The target is glutamyl-tRNA amidotransferase from Burkholderia ubonensis, possibly a single domain of it.

Target sequence: MTTLIERIRQDALAARKARETEKGTFLITLLAEAAKVGKDDGNRESTDAEVTAVIKKFIKNTDETLRALGDKAPESRARLEAELAILQAYLPRQATEDEVRASVARYVAELLERNPKQMGVVMGKLNAEFDGNFDKGLASKLVKEALAG

Starting nanobody, numbered sequentially along the chain: QVQLQESGGGLVQPGGSLRLSCAASGRTSDSDAMGWFRQAPGKGREFVASIIEGIGLIDYTDSVKGRFTISRDNAKNTMYLQMNNLKPEDTATYYCARDTKRDYNLRDGRSLHWGQGTQVTVSS

Every structure and every effect on binding described here comes from computation, not from experiment.

Trial 1 makes three mutations in the nanobody: D to S at position 30, L to S at position 57 and N to Q at position 105. In the starting design, D30 in CDR1 forms a salt bridge with target K39, L57 in CDR2 lies against target R9, L13 and I28, and N105 in CDR3 grazes target T21. Together the mutations are predicted to weaken binding, and the starting design remains the parent. The variant cannot be placed reliably on the target. Losing a charge pair and a hydrophobic side chain could both matter, but their effects cannot be separated.

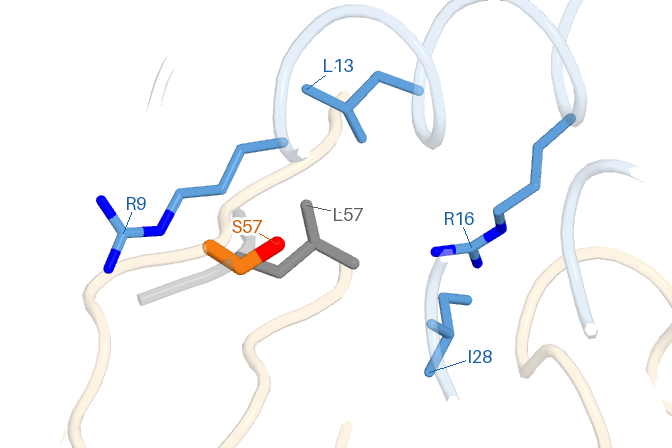
L to S at position 57, overlaid on the parent's pose near target R9, L13, R16 and I28, with the old side chain gray, the new one orange and target residues blue. Only one of the repeated predictions is pictured each time, with dashes for its possible hydrogen bonds; the text follows the consensus of the predictions, so the two can differ.

Trial 2 changes G to R at position 56 in CDR2, where the glycine only brushes target R9. This is predicted to strengthen binding, and the variant becomes the parent. R56 rests against R9, while the nanobody's R107 no longer sits close to the like charge of target K17. The long arginine side chain probably supplies contact surface that glycine lacks, and nearby target E45 may offset its positive charge.

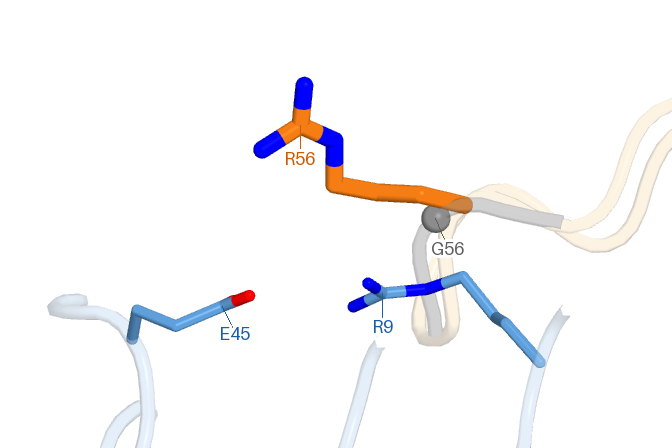
G to R at position 56, with target R9 and E45.

Trial 3 changes G to S at position 54, another CDR2 glycine, which lightly touches target A35 and K39. The mutation is predicted to strengthen binding greatly and is carried forward. S54 touches the same residues just as lightly, so the contacts do not explain the gain. Serine allows fewer backbone conformations than glycine and may help hold the loop in a shape that suits the target.

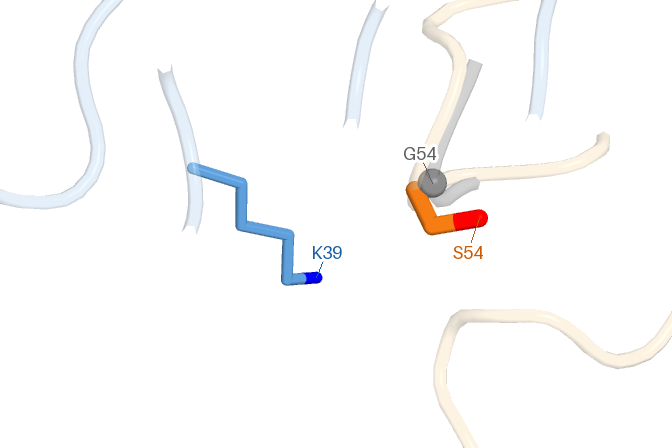
G to S at position 54, beside target K39.

Trial 4 combines three CDR2 mutations: S to V at position 50, S to N at position 54 and L to Q at position 57. In the parent, S50 hydrogen-bonds to target R16, S54 skims A35 and K39, and L57 covers R9, L13 and I28. The set is predicted to weaken binding sharply and is dropped. No dependable binding pose emerges. Valine lacks the hydroxyl that bonds to R16, and glutamine brings a polar amide to a largely hydrophobic patch, but no single mutation can be blamed.

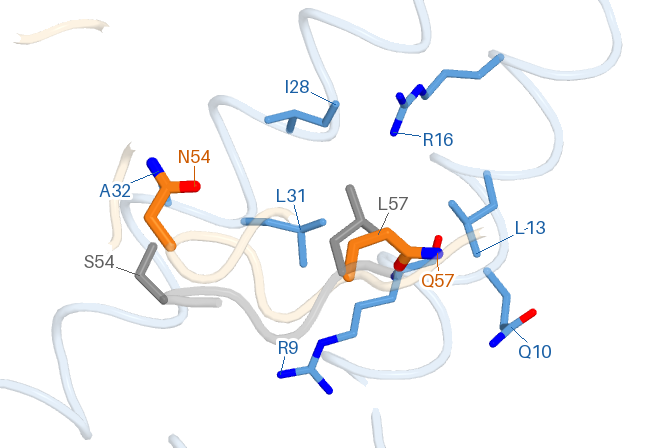
L to Q at position 57 and S to N at position 54, overlaid on the parent's pose, with target residues including R9, L13, R16 and I28.

Trial 5 changes R to P at position 102 in CDR3, where the arginine has no consistent contact with the target. Predicted binding is about the same, and the parent stays. The proline also stays clear of the target, which suggests that the arginine contributes little here and that the loop tolerates a more restricted backbone.

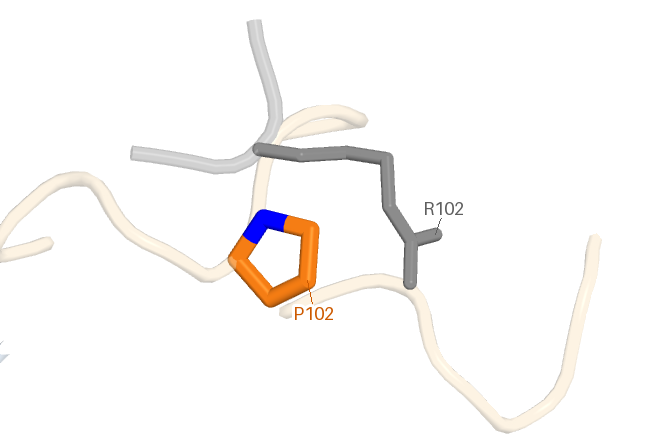
R to P at position 102, with no target residue close enough to show.

Trial 6 changes L to I at position 57, this time altering only the leucine that meets target R9, L13 and I28. Even so, the mutation is predicted to weaken binding severely, and L57 is kept. The modelled complex has no reliable arrangement. Isoleucine is as large as leucine and similarly hydrophobic, but it branches closer to the backbone, so the site probably depends on side-chain shape.

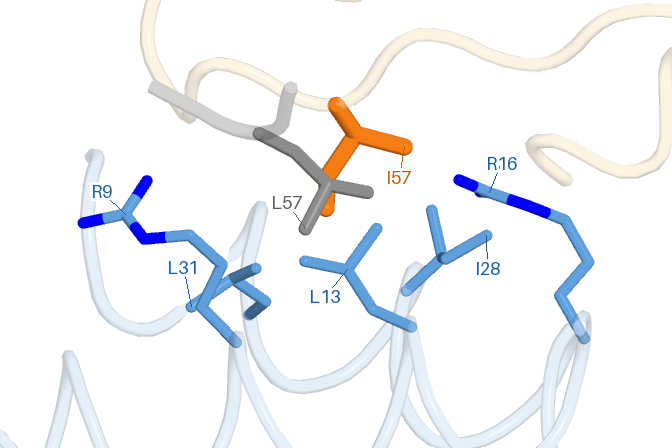
L to I at position 57, with target R9, L13, R16, I28 and L31.

Trial 7 changes D to E at position 103 in CDR3, where the aspartate takes part in a backbone hydrogen bond with target T25. Predicted binding hardly moves, so the mutation is not kept. E103 only grazes T25, and the nanobody's D108 gains a salt bridge with target R19. The loss and gain may cancel, or neither may count for much.

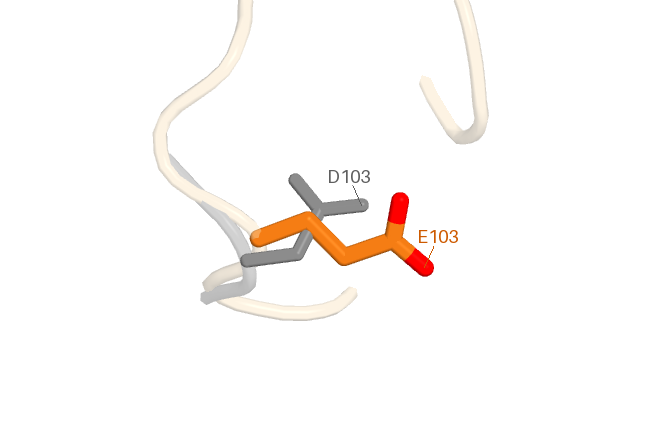
D to E at position 103, with no target residue within drawing range.

Trial 8 changes R to K at position 107 in CDR3. The arginine lies against target R16 and K17, close to the positive charge of K17. Lysine is predicted to weaken binding by a wide margin, and the parent is unchanged. The variant's position on the target is uncertain. Because the charge is preserved, the likely difference is arginine's longer reach and flat guanidinium group, which can stack against other side chains in a way that lysine's tip cannot.

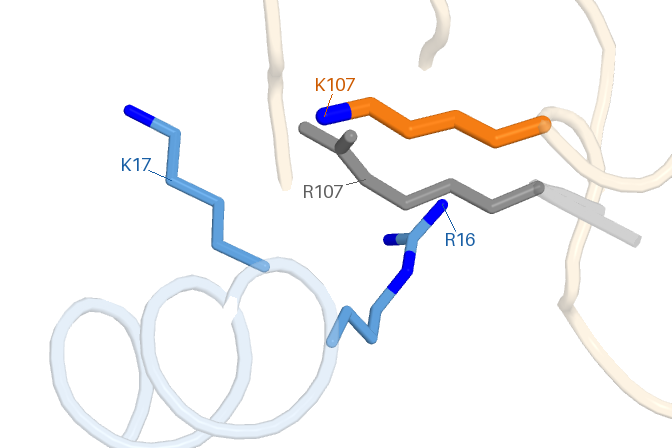
R to K at position 107, with target R16 and K17.

Trial 9 changes N to D at position 105, where the asparagine now rests against target T21. The mutation leaves predicted binding essentially unchanged and is set aside. D105 makes only glancing contact with R16 and T21. An acid near an arginine might be expected to help, but no salt bridge appears, which may be why the added charge brings nothing.

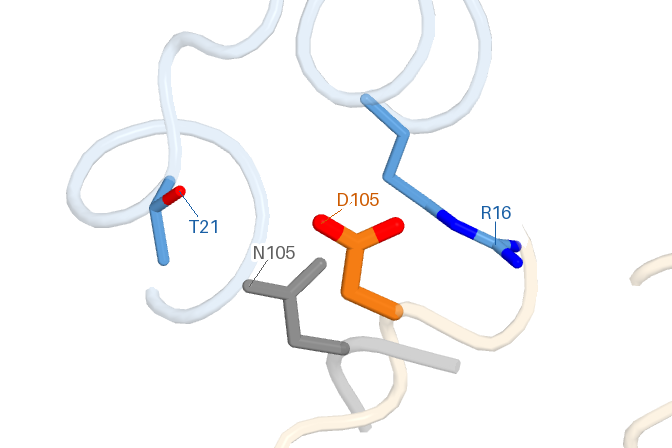
N to D at position 105, with target R16 and T21.

Trial 10 changes L to F at position 106 in CDR3, where the leucine just reaches target R16. Phenylalanine is predicted to strengthen binding, and this variant takes over as the parent. F106 itself has no lasting contact with the target. Instead, the nanobody's Y104 gains a hydrogen bond to the backbone of target A12 and settles against R16 and G24. The benefit therefore seems indirect, perhaps through the ring's influence on the shape of CDR3.

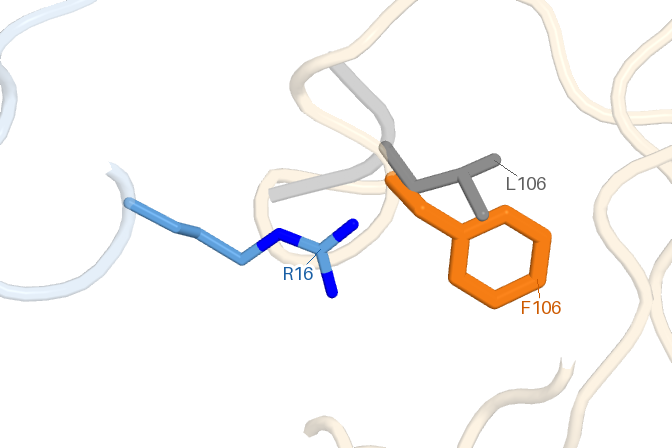
L to F at position 106, near target R16.

Trial 11 returns to D to E at position 103, in a parent whose D103 no longer holds any regular contact with the target. Again predicted binding is about level, and the parent stands. E103 does not engage the target either, and Y104 loses its contacts with A12, R16 and G24. Since they disappear at no clear cost, those contacts are doubtful as the full explanation for the gain from F106.

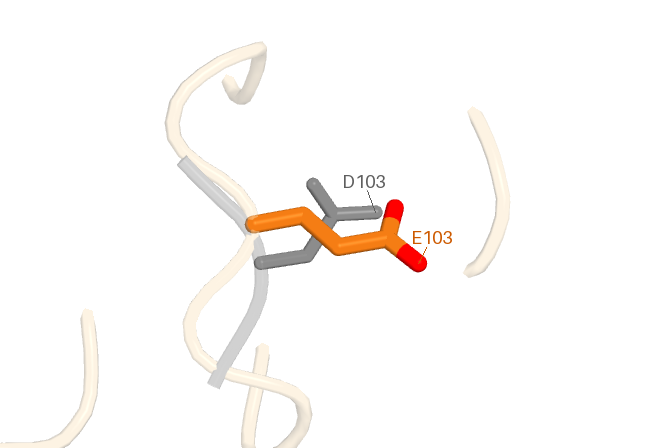
D to E at position 103 in the F106 parent, with no target residue near enough to draw.

Trial 12 makes three CDR3 mutations: R to P at position 102, D to E at position 103 and R to Y at position 110. R102 brushes target A32, while D103 and R110 have no persistent target contacts. The combination is predicted to strengthen binding, and all three are carried forward.

P102 makes a backbone hydrogen bond with target R16, E103 lies against T25 and makes a backbone hydrogen bond with it, and Y110 stays off the interface. Elsewhere in the nanobody, N105 contacts R16 and hydrogen-bonds to its backbone, and S54 closes against K39. The S50 hydrogen bond and D59 salt bridge to R16 are lost, as is the bond from Y104 to A12. CDR3 appears to seat differently, and removing two arginines may also suit this basic target surface. The mutations at 102 and 103 were neutral alone, but Y110 is never tested separately, so the credit belongs to the set.

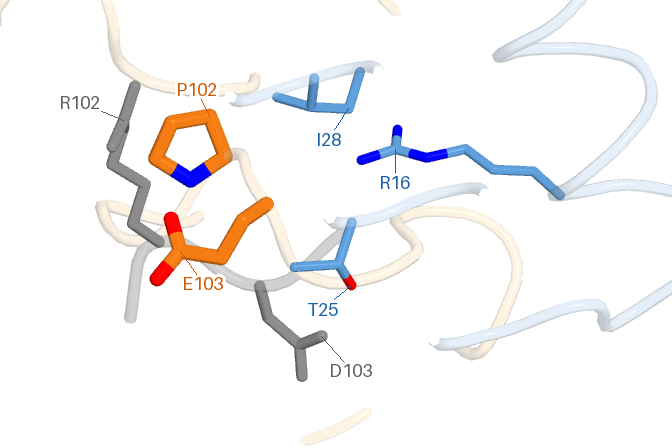
D to E at position 103 and R to P at position 102, with the old binder overlaid on the new pose beside target R16, T25 and I28.

Trial 13 changes P to W at position 102, replacing the proline whose backbone bonds with target R16. Tryptophan is predicted to weaken binding, so P102 stays. W102 lies against target I28 and A32 and makes a backbone hydrogen bond with T25, and L57 regains contact with I28. However, E103 loses its hold on T25 and S54 eases away from K39. The bulky ring probably displaces neighbouring parts of the interface, costing more than its own contacts add.

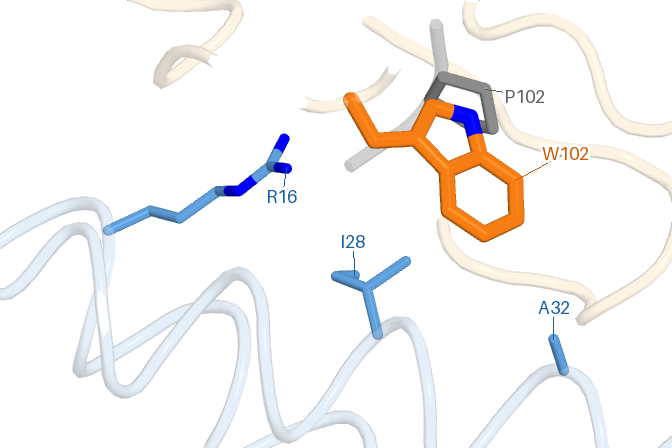
P to W at position 102, with target R16, I28 and A32.

Trial 14 changes P to L at position 102, again starting from the proline bonded to target R16. Binding is predicted to be much the same, and the parent is retained. L102 lightly touches T25 and I28. The nanobody's S50 and D59 recover their bonds to R16, L57 takes over from I55 against I28, and E103 lets go of T25. The two arrangements seem comparable, suggesting that neither proline nor the E103 contact with T25 is essential, and that tryptophan's problem is its size.

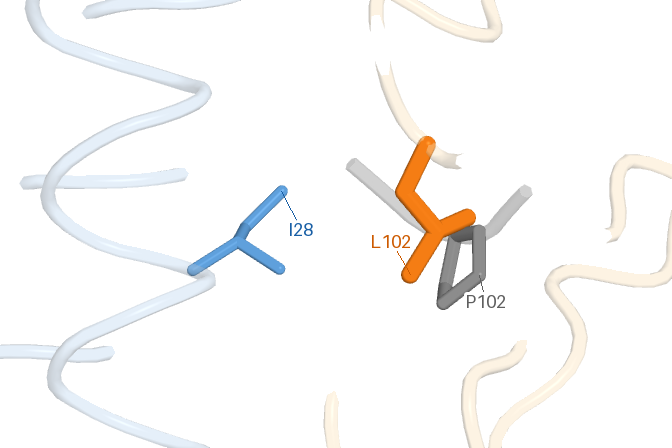
P to L at position 102, with target I28.

Trial 15 changes I to V at position 55 in CDR2. The isoleucine makes a backbone hydrogen bond with target R9 and nestles among I28, L31, A32 and A35. A large weakening of binding is predicted, and I55 is kept. V55 preserves the bond to R9 and still meets L31 and A32, but no longer lies against I28 or A35. R56 still touches R9 but loses its hydrogen bonds with R9 and the backbone of target N43, S54 loosens from K39, and R107 moves near the charge of K17. With one carbon fewer, valine probably underfills the hydrophobic patch and lets the loop shift.

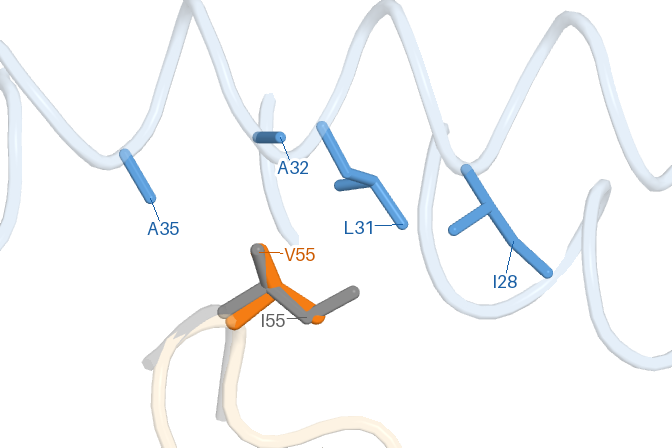
I to V at position 55, with target I28, L31, A32 and A35.

Trial 16 changes L to R at position 57, where the leucine now sits against target R9 and L13. This is predicted to weaken binding drastically, and the mutation is discarded. No trustworthy pose is found. Arginine would bring a long, charged side chain to a hydrophobic site flanked by target R9 and R16. Together with the isoleucine result, this points to a need for both leucine's shape and its nonpolar character.

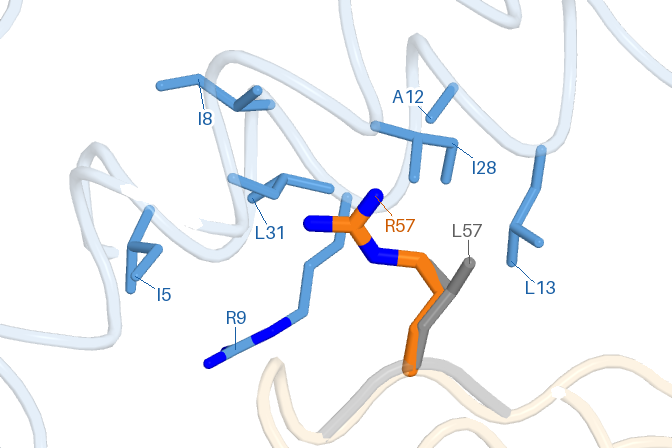
L to R at position 57, overlaid on the parent's pose, with target residues including R9, A12, L13, I28 and L31.

Trial 17 changes S to D at position 54, where the serine rests against target K39. Aspartate is predicted to weaken binding, and the parent keeps S54. D54 also lies against K39 but forms no salt bridge, and the contacts offer no clear cause for the loss. The carboxylate may shed water without finding a good partner, especially as the nanobody's D30 already pairs with K39.

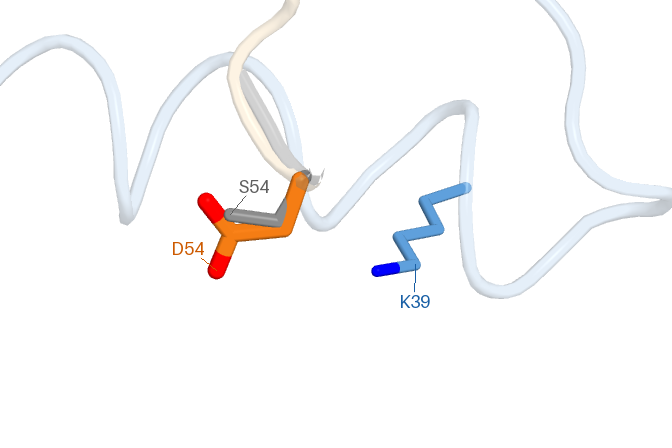
S to D at position 54, beside target K39.

The best design is the one from trial 12, which has a confidently modelled interface and is predicted to bind far more strongly than the starting nanobody. It carries S54, R56, P102, E103, F106 and Y110.

Final sequence: QVQLQESGGGLVQPGGSLRLSCAASGRTSDSDAMGWFRQAPGKGREFVASIIESIRLIDYTDSVKGRFTISRDNAKNTMYLQMNNLKPEDTATYYCARDTKPEYNFRDGYSLHWGQGTQVTVSS

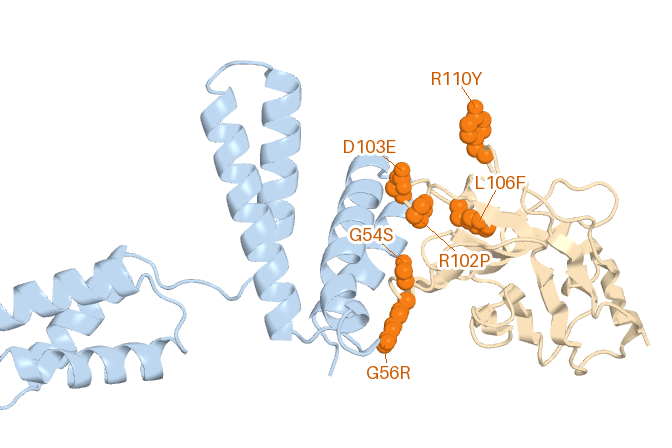
The whole final complex, with the target pale blue, the binder pale orange and the side chains that differ from the start as orange spheres.

The predictions favor a binder whose CDR2 fits closely against the target's helices. Position 55 wants isoleucine to fill the patch formed by target I28, L31, A32 and A35, and position 57 wants leucine against R9 and L13. Between them, arginine at 56 bonds with R9 and the backbone of N43 and forms a salt bridge with E45. At 54, small, neutral serine beside target K39 is preferred to glycine or aspartate. The nanobody's D30 and framework D62 pair with target K39 and K17, although neither is tested alone.

In CDR3, the predictions favor arginine at 107 against target K17, and phenylalanine at 106, apparently for an indirect effect. Residues 102 to 105 meet target R16 and T25 largely through backbone hydrogen bonds, and 102, 103 and 105 tolerate some substitution. P102, E103 and Y110 are supported as a group.

The mutations to avoid include seemingly conservative ones: valine at 55, isoleucine at 57 and lysine at 107 are each predicted to weaken binding greatly. The predictions also disfavor arginine at 57, tryptophan at 102 and an acid at 54, despite the lysine next to it on the target.